# Designing an antibody Fv against peptidyl-tRNA hydrolase

The target is peptidyl-tRNA hydrolase from Pterygota: MLFFSKPLKLVVVIRVDLKLTKGKTASQAAHAAVSCFKKALDTKESVAMKWFNLGQPKIVLKVDTEDEIMNLRQKAIDSDLVTALIRDAGRTQIASNTVTCLGIGPDYDEKIDAIVKDLKLL

The starting Fv, with heavy and light chains each numbered sequentially: VH: EVQLVESGGGLVQPGGSLRLSCVASGFTFGGSPMNWVRQAPGKGLEWLSYISPFSFIIYYADSVKGRFTISRDNAKNSMYLQMNSLRAEDTAVYYCVRAIIRNIRRLVKVNLDSWGQGTLVTVSS VL: DIVMTQSPLSLPVTPGEPASISCRSSQSVQYEDYYLLDWYLQKPGQSPQLLIYLASRRASGVPDRFSGSGSGTDFTLKISRVEAEDVGVYYCMQAFESYTFGQGTRLEIK

In silico complex, binder last:
């Protein structure tokens, strides 16, 4: 099946309670996507390369709390999905290492949607 | 406007080599899968090769596998076909073809969307 | 290898009348409820252009007088009223395994 596939995507879940700027949100989402792809190349190469070659579809979703991120992360791990938990390493204040977003995938839409389909788009 | 301009065609003897080029404009070349398709004079179409946007996935038709090599240089918006061990049956117009990815309910499909005008390769003694 | 067979190979048509072109695959080109069968038109002196994909979906800019149908191994392209600009060679192509074209149907004004 060279030229068609079941849909694949990569999802990034952003914490909107942190009120990050547009630029910071974009950079954190990019970090999550790169980290997910790098991990997927190591552990799920055929799925990763299929996603990459079929246009790299990406969806950005939102949640309001760190607890929601951590719950989603555990569900994704339990479902054999690649994850990347992103922390704000560029800020050195007392609240450094704040979880900002979670990457999930790349993988088939059906598998990811079991985890995230009730979340709203950013 | 999408434009694909092939070049490098000509007359070559059997057993010879030739390198075709395709220069793209009017779209983000490095984001598009690309193909070569040929048409022998007075005959139908034959798909030859596919290359993914970053060259990680490459396919060949059995008729050319081992003799032809597809490549691309995204910095130059260019795709290439190196043709070795040419035969009389390789005589054809060679088309550069852009693929487009269509996301449809429960299916992702790769369409052959835009075609260049072609370059003629004649293999004859 | 999936073999694509078109009929007729030559189709003379009076302007304003309908035309119908058949394409048969040597094996199913079905994936779930999708048929991986595309149609192309090559007008005289031009390169091919995509007309229909997934058996029945018109590509951008294609007039609604063109329609595709079929299932399994048997597919049809119909032109409800042929116009002079429709002259050319029509190819079906399976996209299920790789890309394999039919031999073409030459549509001419008689």
């Amino acid at each position: 099946m060279l030229f068609f596939s079941k849909p694949l995507k990569l999802v990034v879940v952003i914490r909107v309670d942190l009120k990050l700027t547009k630029g910071k949100t974009a950079s954190q989402a990019a970090h999550a996507a790169v980290s997910c792809f790098k991990k997927a190349l190591d552990t799920k190469e055929s799925v990763a390369m299929k996603w990459f070659n079929l246009g790299q579809p990406k969806i950005v979703l939102k949640v309001d709390t760190e607890d929601e991120i951590m719950n989603l992360r555990q569900k994704a791990i339990d479902s054999d999905l690649v994850t990347a938990l992103i922390r704000d390493a560029g800020r050195t204040q007392i609240a450094s290492n704040t979880v900002t977003c979670l990457g999930i995938g790349p993988d088939y839409d059906e598998k990811i949607d079991a985890i995230v389909k009730d979340l709203k788009l950013l | 406007e999408v434009q694909l301009v092939e070049s490098g065609g000509g007359l070559v003897q059997p057993g010879g080599s030739l390198r075709l080029s395709c220069v793209a404009s009017g779209f983000t070349f490095g984001g598009s899968p690309m193909n070569w398709v040929r048409q022998a004079p007075g005959k139908g179409l034959e798909w030859l090769s596919y290359i993914s946007p970053f060259s990680f996935i490459i396919y060949y038709a059995d008729s050319v596998k081992g003799r032809f090599t597809i490549s691309r240089d995204n910095a130059k918006n260019s795709m290439y076909l190196q043709m070795n061990s040419l035969r009389a049956e390789d005589t054809a117009v060679y088309y550069c073809v852009r693929a487009i990815i269509r996301n449809i309910r429960r299916l992702v499909k790769v369409n052959l969307d835009s075609w260049g005008q072609g370059t003629l390769v004649t293999v004859s003694s | 290898d999936i073999v694509m067979t078109q009929s007729p190979l030559s189709l003379p048509v009076t302007p304003g009348e309908p035309a119908s072109i058949s394409c048969r695959s040597s094996q199913s080109v079905q994936y779930e409820d999708y048929y991986l069968l595309d149609w192309y038109l090559q007008k005289p002196g031009q390169s091919p252009q995509l007309l229909i994909y997934l058996a029945s979906r018109r590509a951008s800019g294609v007039p609604d007088r063109f329609s595709g149908s079929g299932s399994g191994t048997d597919f049809t392209l119909k032109i409800s009223r042929v116009e002079a600009e429709d002259v050319g060679v029509y190819y079906c192509m399976q996209a299920f395994e790789s890309y394999t074209f039919g031999q073409g149907t030459r549509l001419e004004i008689k």

All structures and outcomes here are model predictions, and experiments might show something different.

## 1. Heavy V110L

What does heavy V110L do in CDR-H3? It ranks higher than the start and becomes the reference. The starting design could not be placed reliably on the target. Now heavy L110 lies against target F3, and their backbones share a hydrogen bond. Leucine's longer reach may help seat the loop against that ring.

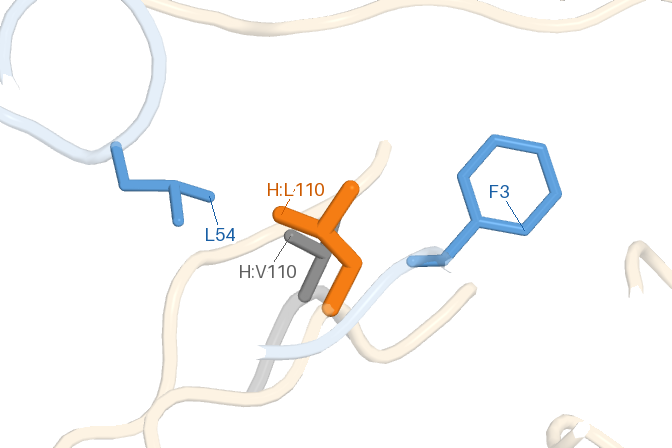
Heavy V110L beside target F3 and L54, with the old side chain gray, the new one orange and target residues blue. Here and below, any dashes link polar atoms that lie close in one sampled model; the text goes by what most predictions agree on, which may be fewer bonds.

## 2. Light Y31F

How does light Y31F fare in CDR-L1? It brings a predicted gain and joins the reference. Both rings touch target F4 and K6, so the contacts do not explain the difference. Possibly a ring without a hydroxyl better suits F4 and the hydrocarbon stem of K6.

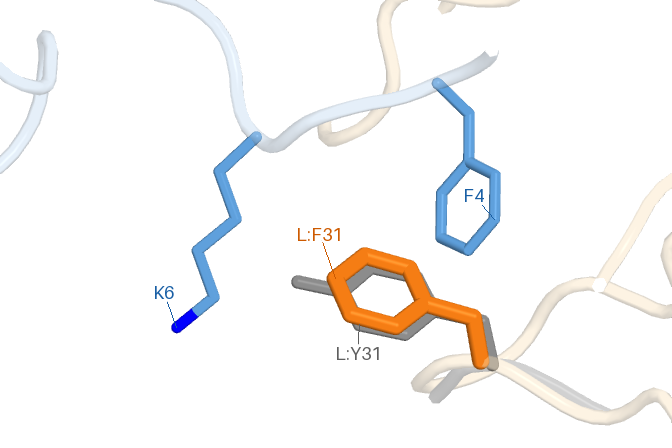
Light Y31F with target F4 and K6.

## 3. Heavy Y59K

What follows from heavy Y59K in CDR-H2? The ranking is about level, so the reference stands. Tyrosine rests against target M1 and F3, whereas lysine only grazes target L2. Elsewhere, light E32 meets target K6, and heavy Y50 replaces heavy S52 in hydrogen bonding to target N53. These shifts may offset the missing ring.

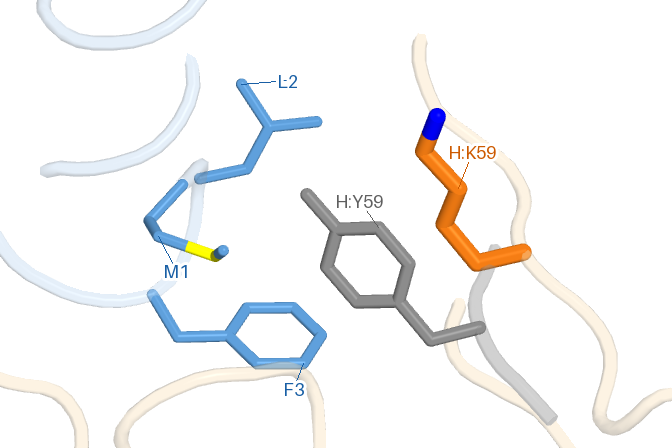
Heavy Y59K with target M1, L2 and F3.

## 4. Heavy L107V/V108Q

How does CDR-H3 respond to heavy L107V/V108Q? The pair ranks lower and is dropped. Heavy position 107 still touches target F4. Heavy Q108 keeps the backbone hydrogen bond to target S5 and the contact with P7, but loses L54. Heavy Y50 again takes over from heavy S52 at target N53. Polar glutamine may suit the hydrophobic P7 and L54 poorly, though either change could be responsible.

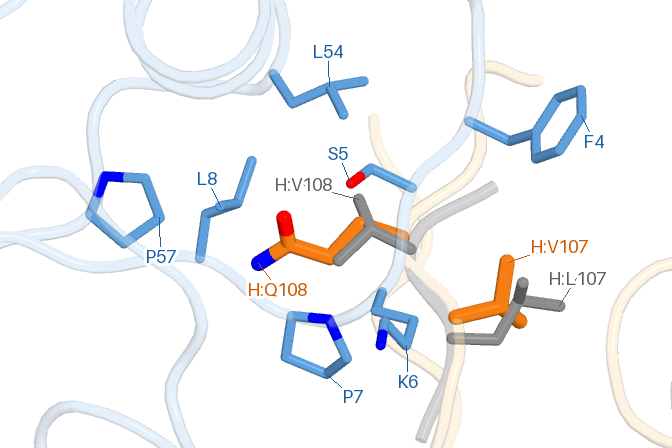
Heavy L107V/V108Q with target residues including F4, S5, P7 and L54.

## 5. Light F96Y

What is the effect of light F96Y in CDR-L3? The prediction hardly moves, and phenylalanine stays. Either ring sits against target F4, suggesting that the added hydroxyl is tolerated but contributes little.

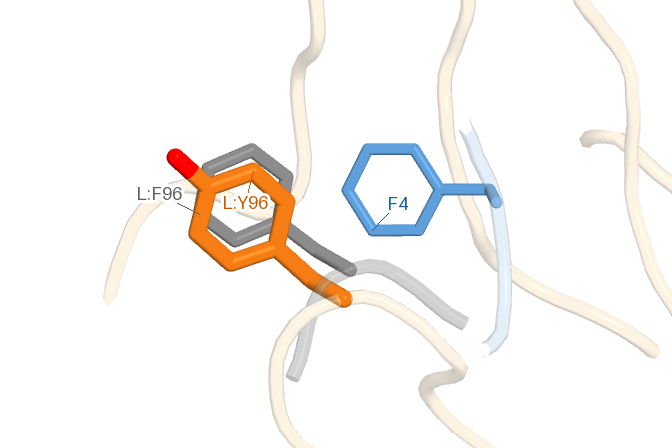
Light F96Y with target F4.

## 6. Heavy Y50R/L110S

What happens with heavy Y50R/L110S? The result is a predicted loss, leaving the reference as it is. In CDR-H2, arginine touches target F3 as tyrosine did. Heavy S110 keeps its backbone hydrogen bond and contact with F3, but misses target L54, which leucine reaches in the reference. Both changes make the surroundings of F3 more polar, and either could be costly.

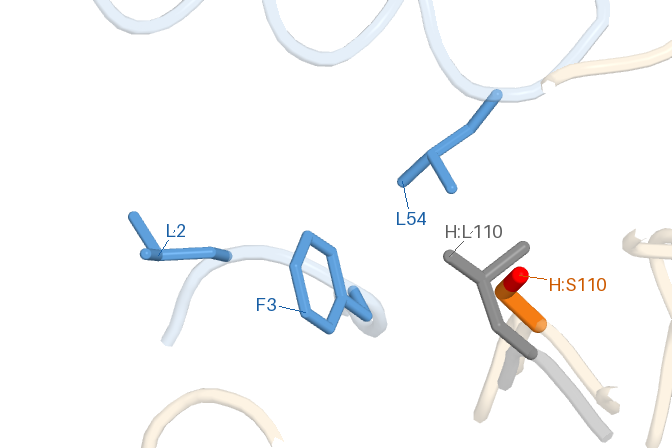
Heavy L110S with target L2, F3 and L54.

## 7. Heavy I101H/L107W

Where does heavy I101H/L107W leave the design? It ranks far lower, with no reliable placement on the target, and is discarded. In the reference, these CDR-H3 residues make hydrophobic contacts: I101 with target L54, and L107 with target F4. Histidine's polarity or tryptophan's bulk might upset that fit, but their effects cannot be separated.

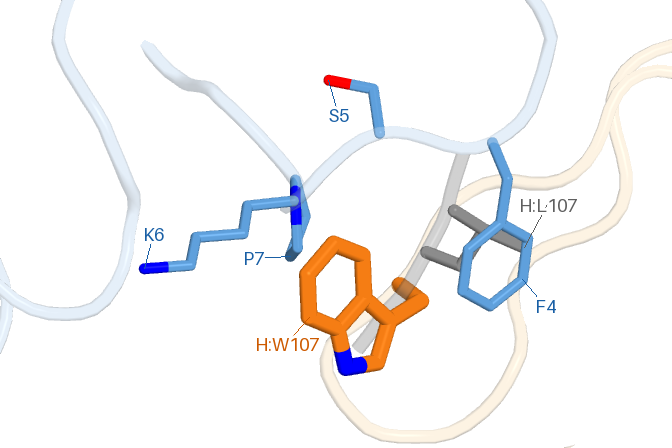
Heavy L107W with target F4, S5, K6 and P7.

## 8. Light Y99W

What comes of light Y99W in CDR-L3? It ranks about the same and is not kept. Tryptophan meets target F3 just as tyrosine does. Heavy K109 picks up target F4, and the hydrogen bond to target N53 passes from heavy S52 to heavy Y50. The larger ring appears to fit without offering an advantage.

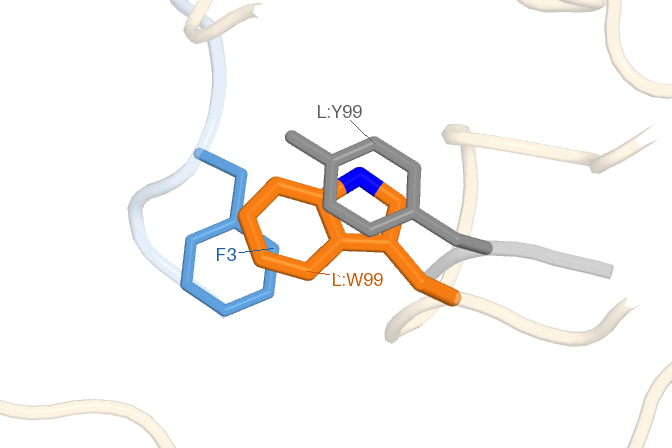
Light Y99W with target F3.

## 9. Heavy I57H

How does heavy I57H affect the complex? This CDR-H2 change is predicted to destabilize it, so the reference holds. Isoleucine touches target L2 and M49, while histidine retains only M49. Heavy Y59 also loses target F3. The flat, polar ring may fit this spot less well and disturb its neighbor.

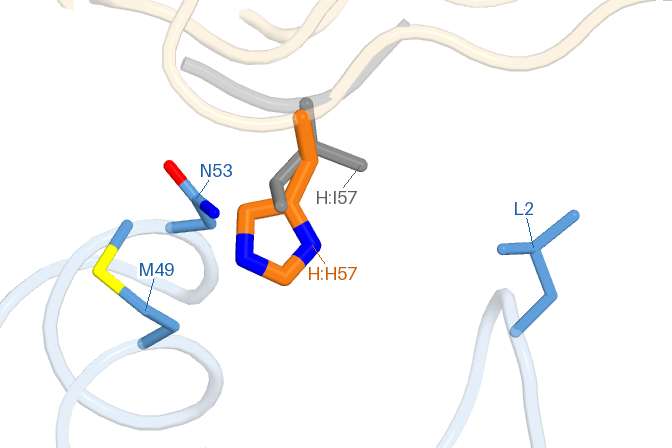
Heavy I57H with target L2, M49 and N53.

## 10. Heavy R106K/L110S

What does heavy R106K/L110S do in CDR-H3? It gives a predicted loss and is set aside. Arginine and lysine alike only brush target S5, K6 and P7. Heavy S110 again keeps its interactions with target F3 and gives up L54. Since both pairs containing L110S rank lower, serine is the likelier cause, although it is never tested alone.

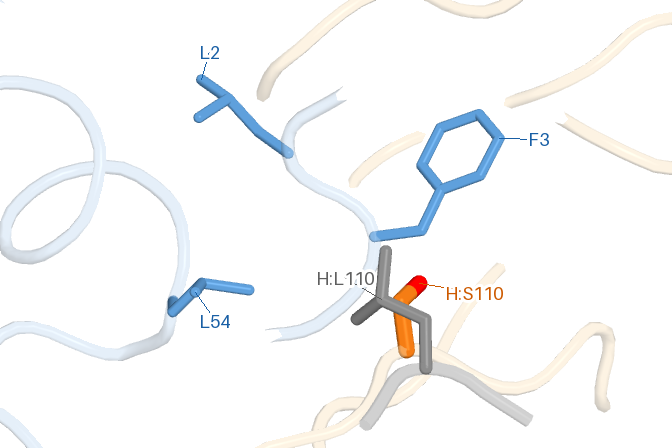
Heavy L110S with target L2, F3 and L54.

## 11. Heavy V108G/light F96M

How does the combination heavy V108G/light F96M fare? The predicted loss is large, the model finds no dependable binding arrangement, and neither change is kept. In the reference, heavy V108 hydrogen bonds to target S5 backbone to backbone and nestles against P7 and L54, while light F96 touches target F4. Glycine removes a side chain and may loosen the loop, and methionine removes a ring. Either or both could matter.

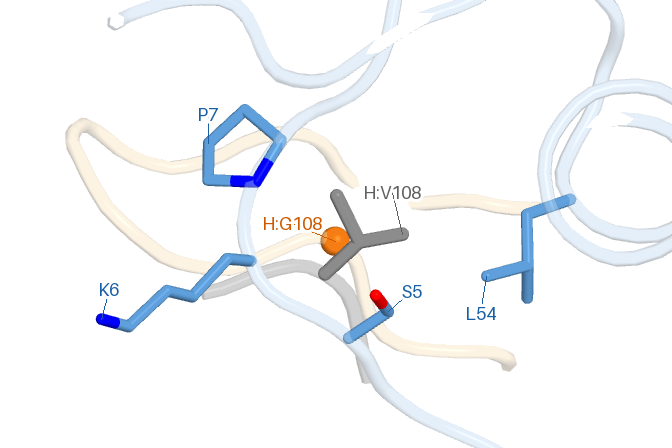
Heavy V108G with target S5, K6, P7 and L54.

## 12. Heavy F56N/light L36I

What results from heavy F56N/light L36I? The pair is predicted to stabilize the complex, and both changes enter the reference. In CDR-H2, asparagine gives up phenylalanine's contact with target F52, keeps M49 and adds a hydrogen bond to N53. In CDR-L1, isoleucine touches target F4 as leucine did.

Elsewhere, heavy P53 gains target N53 and heavy K109 gains target F4. Heavy S52 loses its bond to target N53, heavy I57 leaves target M49, and heavy L110 leaves target L54. Pairing two amides is a plausible benefit, but neither change is isolated.

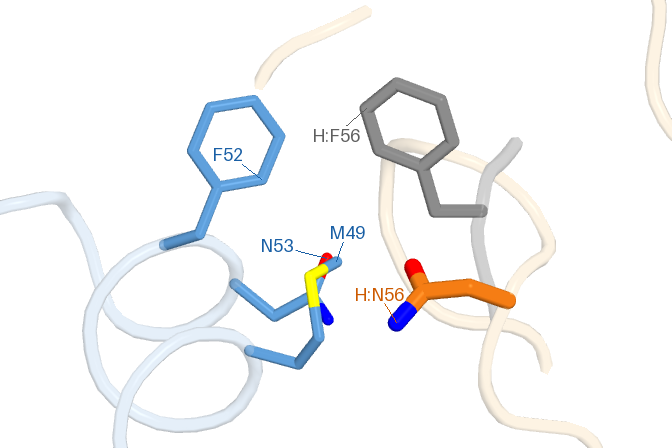
Heavy F56N with target M49, F52 and N53.

## 13. Heavy I57E/N103R

What is the outcome of heavy I57E/N103R? It ranks higher and becomes the reference. Heavy I57 by now only skims target N53, whereas glutamate hydrogen bonds to it. In CDR-H3, heavy N103 has no consistent target contact, but the longer arginine hydrogen bonds to the backbone of target L54 and lies against P57. Either may help. Unlike the earlier histidine, glutamate arrives when heavy position 57 has already lost its hydrophobic contacts, so there may be less to sacrifice.

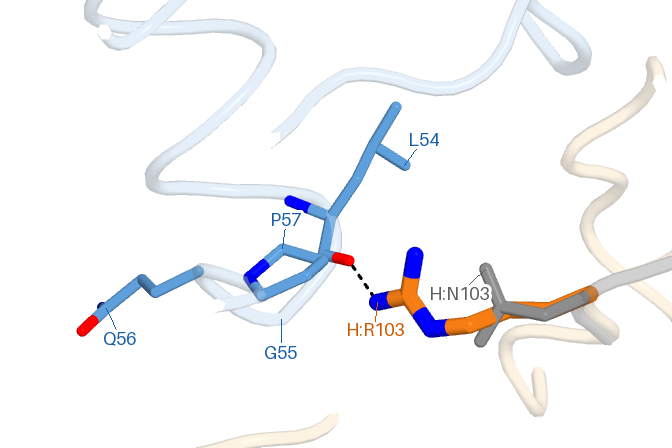
Heavy N103R with target L54, G55, Q56 and P57.

## 14. Light Y99T

What does light Y99T do? The ranking is essentially unchanged, so tyrosine remains. Threonine still touches target F3. Heavy N35 gains F3, heavy W47 and Y50 gain target L2, and heavy K109 loses target F4. With tyrosine, tryptophan and threonine ranking alike, this position seems not to require a ring.

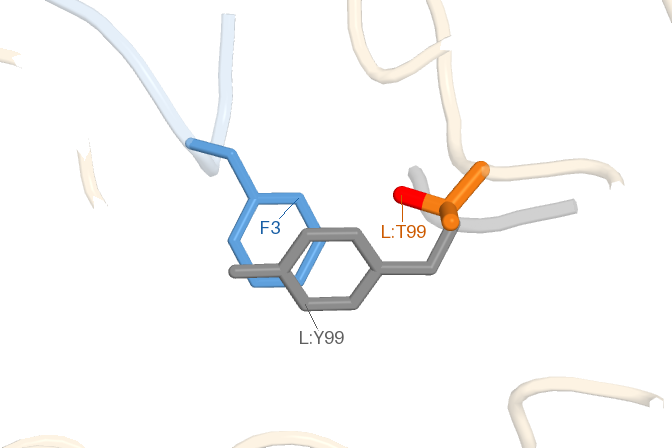
Light Y99T with target F3.

## What this target wants from a binder

The best design comes from trial 13 and carries heavy F56N/I57E/N103R/V110L and light Y31F/L36I. It ranks far higher than the start, with moderate confidence in its predicted interface.

Its sequence is: VH: EVQLVESGGGLVQPGGSLRLSCVASGFTFGGSPMNWVRQAPGKGLEWLSYISPFSNEIYYADSVKGRFTISRDNAKNSMYLQMNSLRAEDTAVYYCVRAIIRRIRRLVKLNLDSWGQGTLVTVSS VL: DIVMTQSPLSLPVTPGEPASISCRSSQSVQFEDYYILDWYLQKPGQSPQLLIYLASRRASGVPDRFSGSGSGTDFTLKISRVEAEDVGVYYCMQAFESYTFGQGTRLEIK

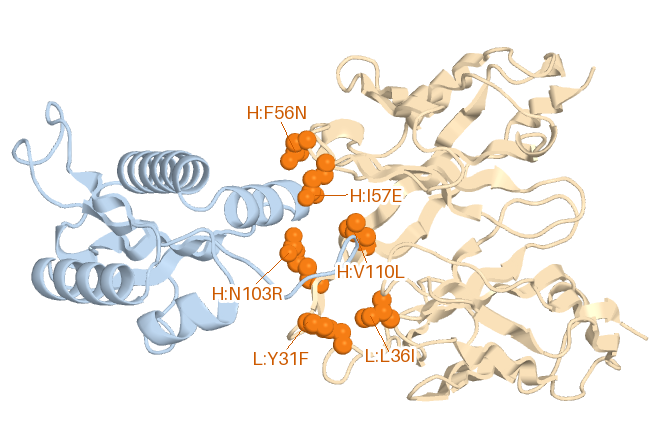
The final complex, with the target pale blue, the binder pale orange and side chains that differ from the start as orange spheres.

The predictions favor a largely hydrophobic cradle for the target's N-terminal loop. Heavy W47, Y50, Y59 and L110 and light Y99 surround target F3. Heavy L107 and K109 and light F31, I36 and F96 meet target F4, while light E32 forms a salt bridge with target K6. Heavy V108 and L110 hold the backbone of target S5 and F3, respectively.

At the nearby helix, the favored design uses aliphatic heavy I101 and V108 against target L54, hydrogen-bonding heavy N56 and E57 at target N53, and a long heavy R103 that reaches the backbone of target L54. Heavy 59 and light 99 tolerate different side chains, and light 96 accepts phenylalanine or tyrosine.

The predictions argue against histidine at heavy 57, at least while that residue makes hydrophobic contacts. They also discourage making heavy 101, 107, 108 or 110 polar, tiny or very bulky, though that evidence comes from paired changes.